# Side-chain changes in a nanobody designed against an anti-sigma factor antagonist

The target was an anti-sigma factor antagonist from Eubacteriales.

Target sequence: MDVSFSREGDSLVVMIEGEIDHHTASRVRERIDNKFLMEPVKNMILDLSRVTFMDSAGIGLILGRMNRVTSIGGKVTLRKPQPEIQRLLRMSKLEALVDLDA

Starting nanobody, numbered sequentially along the chain: DVQLVESGGGLVQAGGSLRLSCAASGFTFSSYPMYWGRQAPGKGREWVSGITPDGRLIAYASSVKGRFTISRDNAKNTLYLQMNNLKPEDTALYYCARTNNDDFAISAADFAHWGQGTQVTVSS

Predicted starting complex, target first:
Amino acid sequence: MDVSFSREGDSLVVMIEGEIDHHTASRVRERIDNKFLMEPVKNMILDLSRVTFMDSAGIGLILGRMNRVTSIGGKVTLRKPQPEIQRLLRMSKLEALVDLDA
Amino acid sequence: DVQLVESGGGLVQAGGSLRLSCAASGFTFSSYPMYWGRQAPGKGREWVSGITPDGRLIAYASSVKGRFTISRDNAKNTLYLQMNNLKPEDTALYYCARTNNDDFAISAADFAHWGQGTQVTVSS
Repeated sequence: MDVSFSREGDSLVVMIEGEIDHHTASRVRERIDNKFLMEPVKNMILDLSRVTFMDSAGIGLILGRMNRVTSIGGKVTLRKPQPEIQRLLRMSKLEALVDLDA
Repeated sequence: DVQLVESGGGLVQAGGSLRLSCAASGFTFSSYPMYWGRQAPGKGREWVSGITPDGRLIAYASSVKGRFTISRDNAKNTLYLQMNNLKPEDTALYYCARTNNDDFAISAADFAHWGQGTQVTVSS
């Protein structure tokens, strides 16, 4: 699991590589939160293109970051999840969690 | 110390309604996502609903979606669950819960604090 950062306009781009699960979530959360506090941006883009696995801890982490960003008037965009991750995000029991009002 | 005290349970006929309350103390209620869970006899704990501190993200288990409404009053440090069209399978001990971080939990396995619960019994 690796986390790297770049900037696109008023957005912090977060590239996550590997697995987001109960074993890795705490470190991923810490890296994202510390970097976001250091950057004078409101928006976040989570690039999931290289995420190979995600469990409920990973989904909870994403939703928690969405809540933090929206609380200051920003938006979180999820970028290019691989098919397995896309299916997890679309699970029928939790569809309401990814359907946020804009 | 974190304290969560549920109330509003009882015996109700199928098709009926109940409103549960959860009084929170010992922490800054307005800073935490809050959740309802339930546990039927002989079963594991089930995640029922969650709500973010500002109420912008709300989620429900599929078994209760459309029938239950979660809400919070941050000024009163109180969490609510309005339960409509109750069914016998809704019979359970209902408890409110909090996690140890600000992630938005989607599983009861991630709950770290919960109350003693309030019993809801739905008769046919």

Every structure and outcome described here came from computational prediction, and none was measured in a laboratory.

## 1. Leu57Phe

The starting design served as the first reference, the design to beat. Its Leu57, in the CDR2 loop, rested against target Leu63 and Leu97. With Leu57Phe, predicted binding was weaker, and the candidate had no reliable pose. The larger ring may have been hard to accommodate as this binder sat on the target.

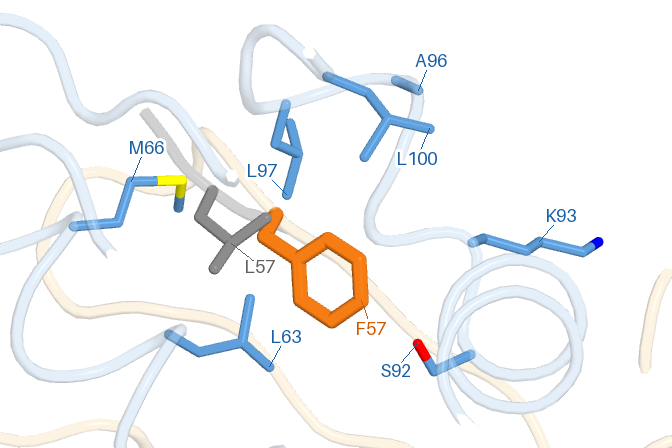
Leu57Phe is shown near target Leu63 and Leu97, with the old side chain gray, the new one orange and target residues blue. The close-ups each come from a single predicted structure, whose polar contacts are dashed; the text counts only contacts that most of the models share.

## 2. Asn101Ser and Phe104Leu

In the CDR3 loop, Asn101 touched target Arg29, while Phe104 lay against target Leu63 and shared a backbone-to-backbone hydrogen bond with target Gly60. Together, Asn101Ser and Phe104Leu were computed to be unfavorable, and the binder's placement became uncertain. Both side chains shrank, perhaps giving up contact surface, but their effects could not be separated.

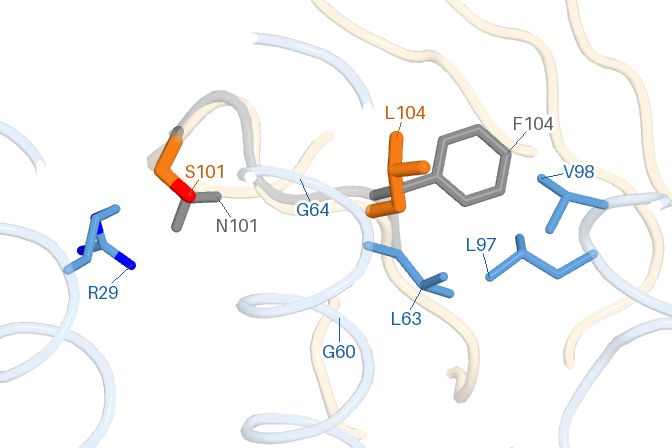
Asn101Ser and Phe104Leu appear with target Arg29, Gly60 and Leu63.

## 3. Asp103Thr

Asp103Thr replaced a CDR3 residue that formed salt bridges with target Arg29 and Arg65 and nestled against target Gly60 and Leu61. This candidate was a far poorer predicted binder, with no dependable pose. Threonine is neutral, so the likely cost was the loss of charge pairing with the arginines.

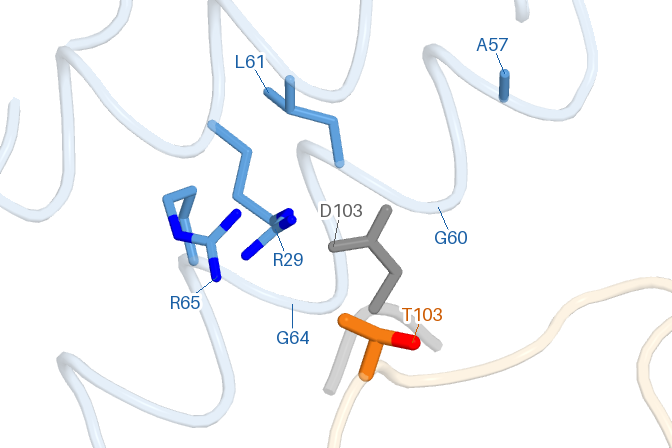
Asp103Thr is drawn among target Arg29, Gly60, Leu61 and Arg65.

## 4. Asp54His and Phe104Asn

Asp54His altered a CDR2 residue that only grazed target Asn67 and Ser71, and Phe104Asn altered the residue contacting target Gly60 and Leu63. Predicted binding was reduced, and the new contacts were unresolved. A polar amide was plausibly a poor substitute for a ring beside leucine, although the change at position 54 may have contributed.

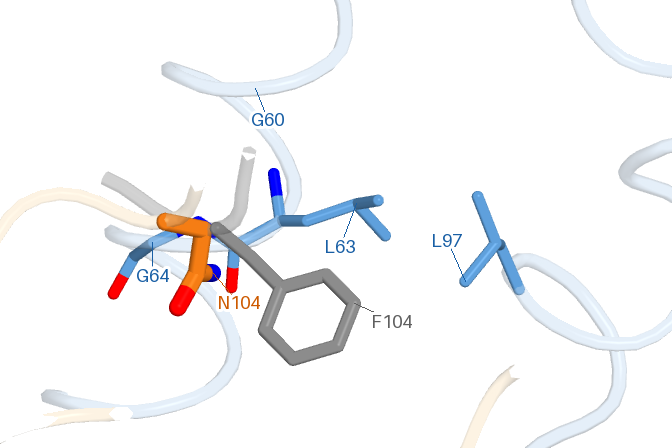
Phe104Asn, laid onto the earlier design's pose, is shown with target Gly60 and Leu63.

## 5. Leu57Ile

Leu57Ile rearranged the side chain touching target Leu63 and Leu97 while preserving its size. The result was weaker predicted binding and an ill-defined complex. Isoleucine branches closer to the backbone than leucine, which suggested that shape mattered here as well as hydrophobicity.

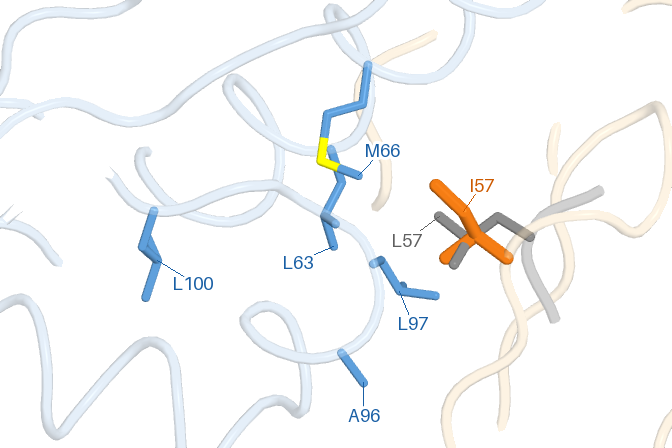
Leu57Ile appears beside target Leu63, Met66 and Leu97.

## 6. Ile106Leu

Ile106, in CDR3, lay against target Ser56 and Ile59. Ile106Leu gave a poorer predicted binder that could not be placed with confidence. Moving the branch point may have spoiled the fit against this helical surface without adding any bulk in return.

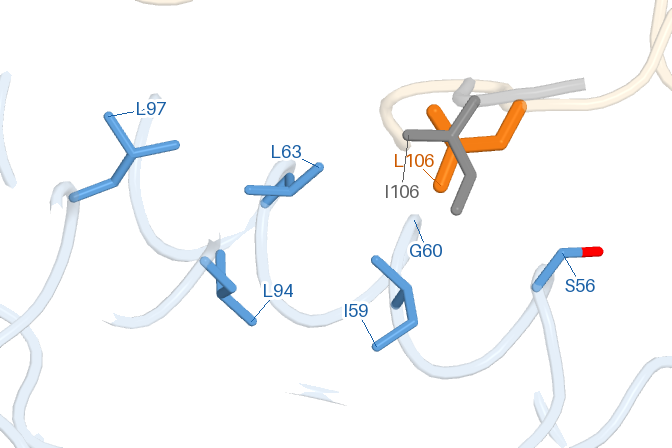
Ile106Leu is shown with target Ser56, Ile59 and Gly60.

## 7. Asp54Asn and Asp102Glu

Asp54Asn neutralized the residue brushing target Asn67 and Ser71, while Asp102Glu lengthened a CDR3 residue salt-bridged to target Arg65 and Arg68. The pair was computed to be unfavorable and yielded no trustworthy pose. Glutamate kept the charge but might have positioned it less well, though this candidate isolated neither change.

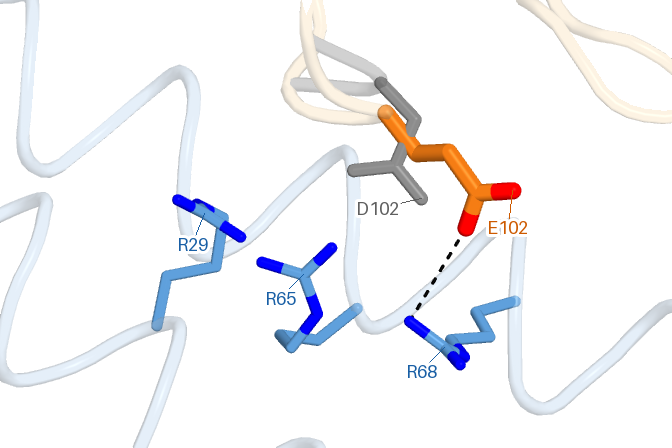
Asp102Glu is drawn with target Arg29, Arg65 and Arg68.

## 8. Ile106Phe

Ile106Phe put an aromatic ring in place of the side chain touching target Ser56 and Ile59. Predicted binding was stronger, and this candidate became the reference.

Phe106 kept the same partners, but the binder shifted on the target. Binder Pro53 now met target Asn67, which binder Thr52 no longer touched, and binder Asp103 added close packing to its salt bridge with target Arg29. Binder Arg56 lost its hydrogen bond to the backbone of target Thr70. The gain may have come from the ring's broader surface, from the adjusted pose, or from both.

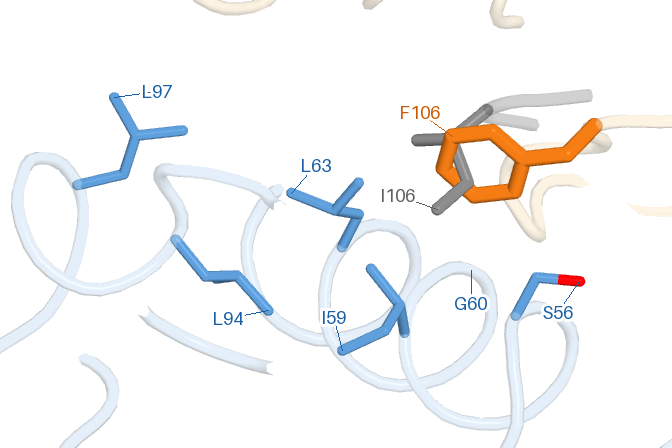
Ile106Phe appears with target Ser56, Ile59 and Gly60.

## 9. Asp103Asn

Asp103Asn substituted an amide for the carboxylate bridging target Arg29 and Arg65, next to Gly60 and Leu61. Predicted binding was greatly reduced, and no reliable complex emerged. Because asparagine has nearly the shape of aspartate, this comparison pointed to the negative charge as the important property.

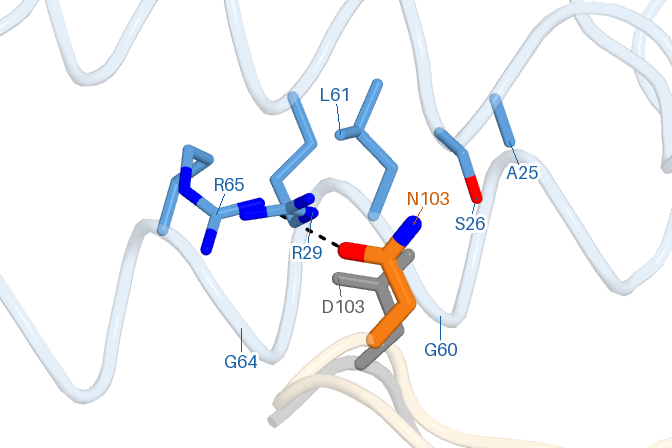
Asp103Asn is shown among target Arg29, Gly60, Leu61 and Arg65.

## 10. Asn101Asp

Asn101Asp made the converse exchange, adding a negative charge to the residue resting on target Arg29. It was computed to be strongly unfavorable, leaving the pose uncertain. A further carboxylate beside binder Asp102 and Asp103 may have caused repulsion within the loop or been costly to strip of water. A nearby arginine was evidently no guarantee that an acid would help.

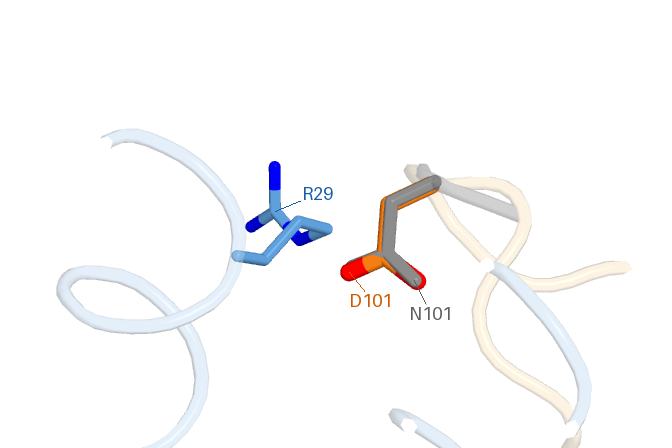
Asn101Asp is drawn next to target Arg29.

## 11. Asp103Gln and Phe104Ser

Asp103Gln changed the salt-bridge partner of target Arg29 and Arg65, and Phe104Ser changed its neighbor, which contacted target Gly60 and Leu63. Predicted binding was much weaker, with no contacts that could be assigned confidently. Judging from the other changes at position 103, loss of the charge could have sufficed, so the cost of removing the ring remained unknown.

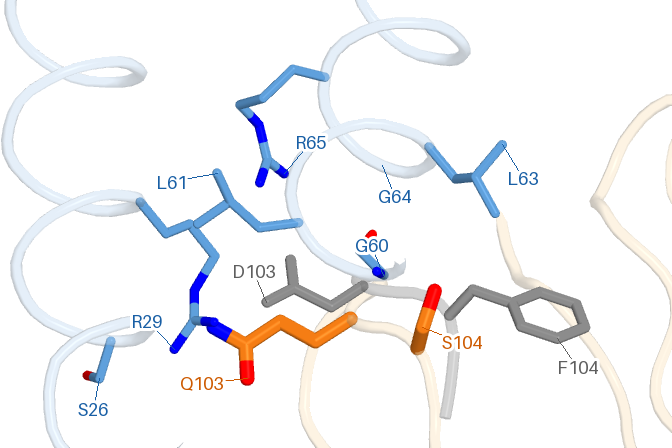
Asp103Gln and Phe104Ser, laid onto the earlier design's pose, appear with target Arg29, Gly60, Leu63 and Arg65.

## 12. Pro53Glu and Leu57Ile

In CDR2, Pro53 touched target Asn67, and Leu57 touched target Leu63 and Leu97. Combining Pro53Glu with Leu57Ile produced a much poorer predicted binder without a settled pose. Leu57Ile had been unfavorable alone in the starting design, and a new charge at position 53 may have added to the penalty, but their shares here were unclear.

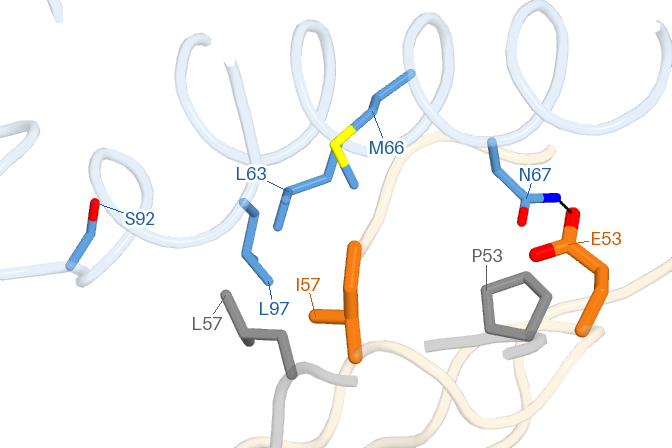
Pro53Glu and Leu57Ile are shown with target Leu63, Asn67 and Leu97.

## 13. Asn101Phe

Asn101Phe exchanged the small polar residue beside target Arg29 for a large nonpolar one. Predicted binding was reduced. Phe101 still lay against Arg29, so the contacts did not explain the decline.

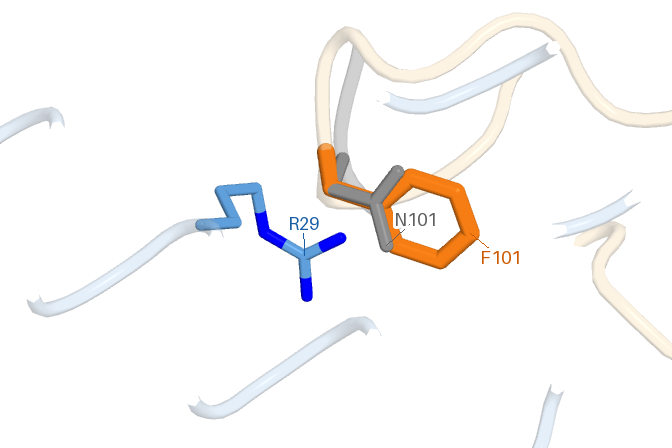
Asn101Phe appears beside target Arg29.

## 14. Phe106Val

Phe106Val placed a short, branched side chain where the ring met target Ser56 and Ile59. The change was computed to be highly unfavorable, and the binder had no reliable placement. Valine probably filled too little of the space, consistent with the predicted preference for phenylalanine over isoleucine.

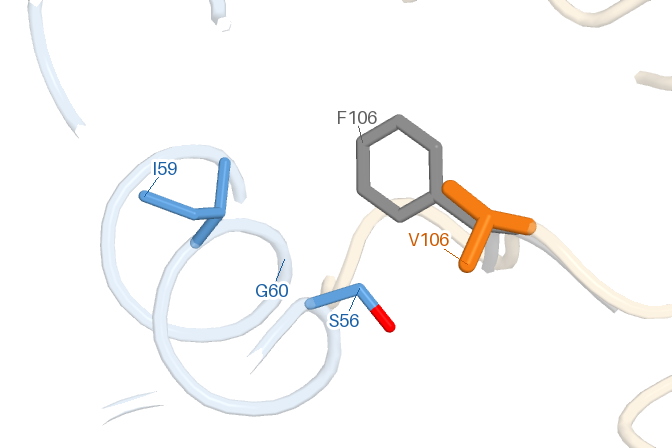
Phe106Val, laid onto the earlier design's pose, is drawn with target Ser56, Ile59 and Gly60.

## 15. Leu57Phe

Leu57Phe again enlarged the residue touching target Leu63 and Leu97, this time in a binder carrying Phe106. Predicted binding was much stronger, and the candidate, with both Phe57 and Phe106, became the reference.

Phe57 contacted the same leucines, presumably covering their nonpolar surface more fully. The identical change had been unfavorable in candidate 1, which differed from this one only at position 106. The shift in pose that accompanied Phe106 may therefore have made room for the ring. The value of a change depended on the sequence in which it was made.

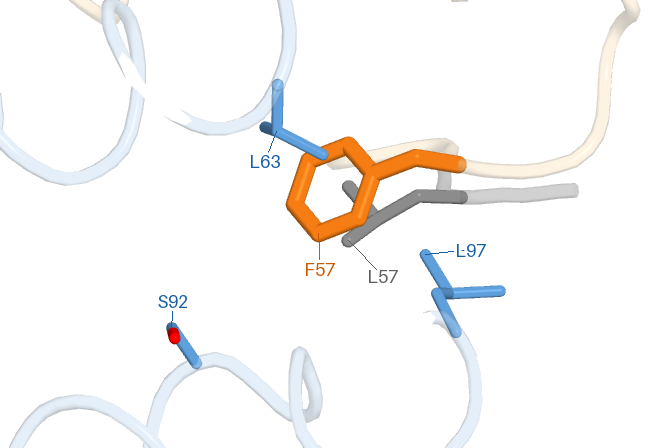
Leu57Phe is shown with target Leu63, Ser92 and Leu97.

## 16. Asp54Asn

Asp54Asn removed the charge from a residue that now skimmed target Asn67 and Thr70. Predicted binding was essentially unchanged, and the reference kept Asp54. Asn54 made the same marginal contacts, while binder Arg56 lost a hydrogen bond that it made in the reference to the backbone of target Leu97. Neither that bond nor the charge at position 54 appeared decisive.

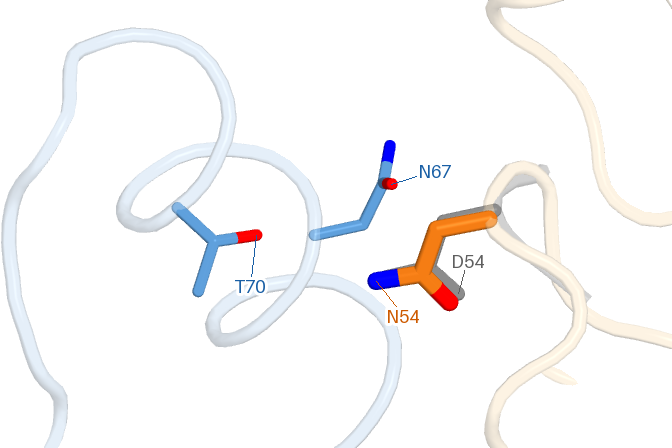
Asp54Asn appears near target Asn67 and Thr70.

## 17. Pro33Phe and Pro53Val

Pro33, in CDR1, had no persistent contact with the target, whereas Pro53 touched target Asn67. With Pro33Phe and Pro53Val together, predicted binding was improved, and both were carried into the reference.

Phe33 reached target Leu63, Gly64 and Asn67, and Val53 maintained the contact with Asn67. Binder Asp102 also gained packing against target Arg68. Glycine leaves an open patch on a helix that a ring can cover, so Phe33 offered a plausible explanation, but neither change was tested alone.

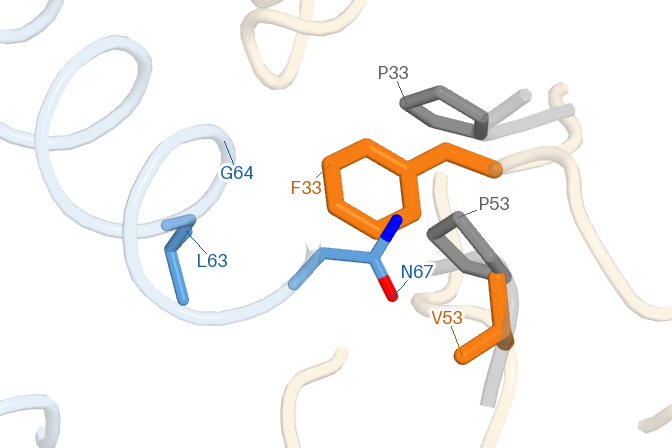
Pro33Phe and Pro53Val are drawn with target Leu63, Gly64 and Asn67.

## 18. Asp103Gly

Asp103Gly removed the side chain that paired with target Arg29 and Arg65 and lay against Gly60 and Leu61. Predicted binding was far weaker, with no credible pose, and the reference stood. Loss of the charge was again the likely cause, perhaps compounded by a more flexible loop.

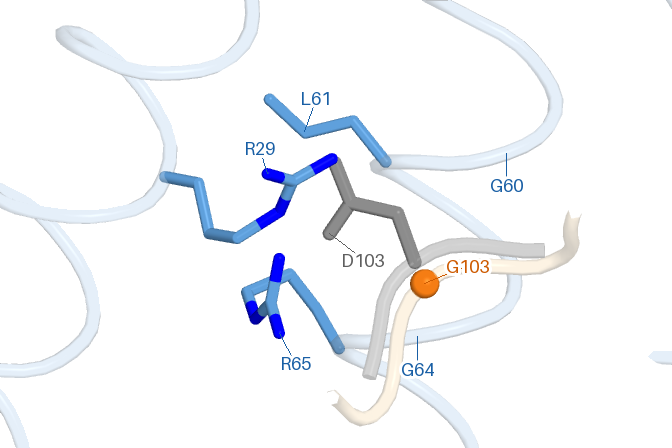
Asp103Gly is shown among target Arg29, Gly60, Leu61 and Arg65.

## The resulting design

Candidate 17 was the best overall and a far better predicted binder than the start, with a confidently modelled interface. It carried Pro33Phe, Pro53Val, Leu57Phe and Ile106Phe.

Final sequence: DVQLVESGGGLVQAGGSLRLSCAASGFTFSSYFMYWGRQAPGKGREWVSGITVDGRFIAYASSVKGRFTISRDNAKNTLYLQMNNLKPEDTALYYCARTNNDDFAFSAADFAHWGQGTQVTVSS

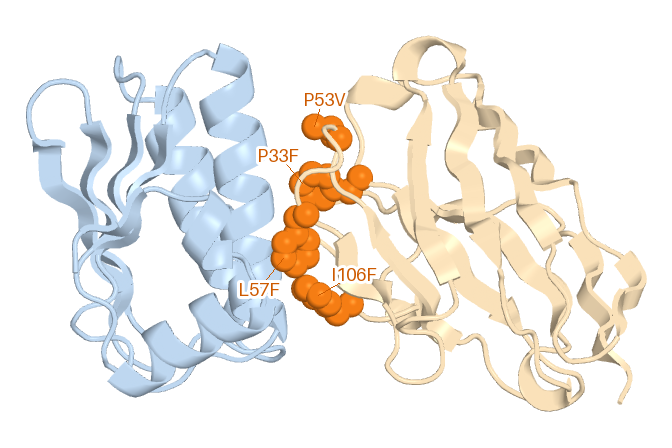
The whole final complex is shown with the target pale blue, the binder pale orange and the side chains that differ from the start as orange spheres.

## What the predictions favored for this target

The predictions favored precisely placed negative charge against the target's helical arginines. Binder Asp103, bridging target Arg29 and Arg65, was the clearest requirement, since every candidate lacking it fared far worse. Binder Asp102 paired with target Arg65 and Arg68 despite lying near the like charge of target Asp33, although its replacement was tested only alongside another change. At binder position 101, small, neutral asparagine was preferred to aspartate or phenylalanine.

On the neighboring, largely nonpolar surface, the predictions favored aromatic side chains: Phe106 against target Ser56 and Ile59 and, once that was present, Phe57 against target Leu63 and Leu97. Binder Phe33 and Val53 were favored as a pair around target Asn67. Binder Phe104 touched target Leu63 and hydrogen-bonded through its backbone to target Gly60, and it seemed worth keeping, though the evidence came only from combined changes. Binder position 54 lay at the margin and accepted aspartate or asparagine.

The changes to avoid, according to these predictions, were neutralizing position 103, adding an acid at 101, putting isoleucine at 57, and using leucine or valine at 106.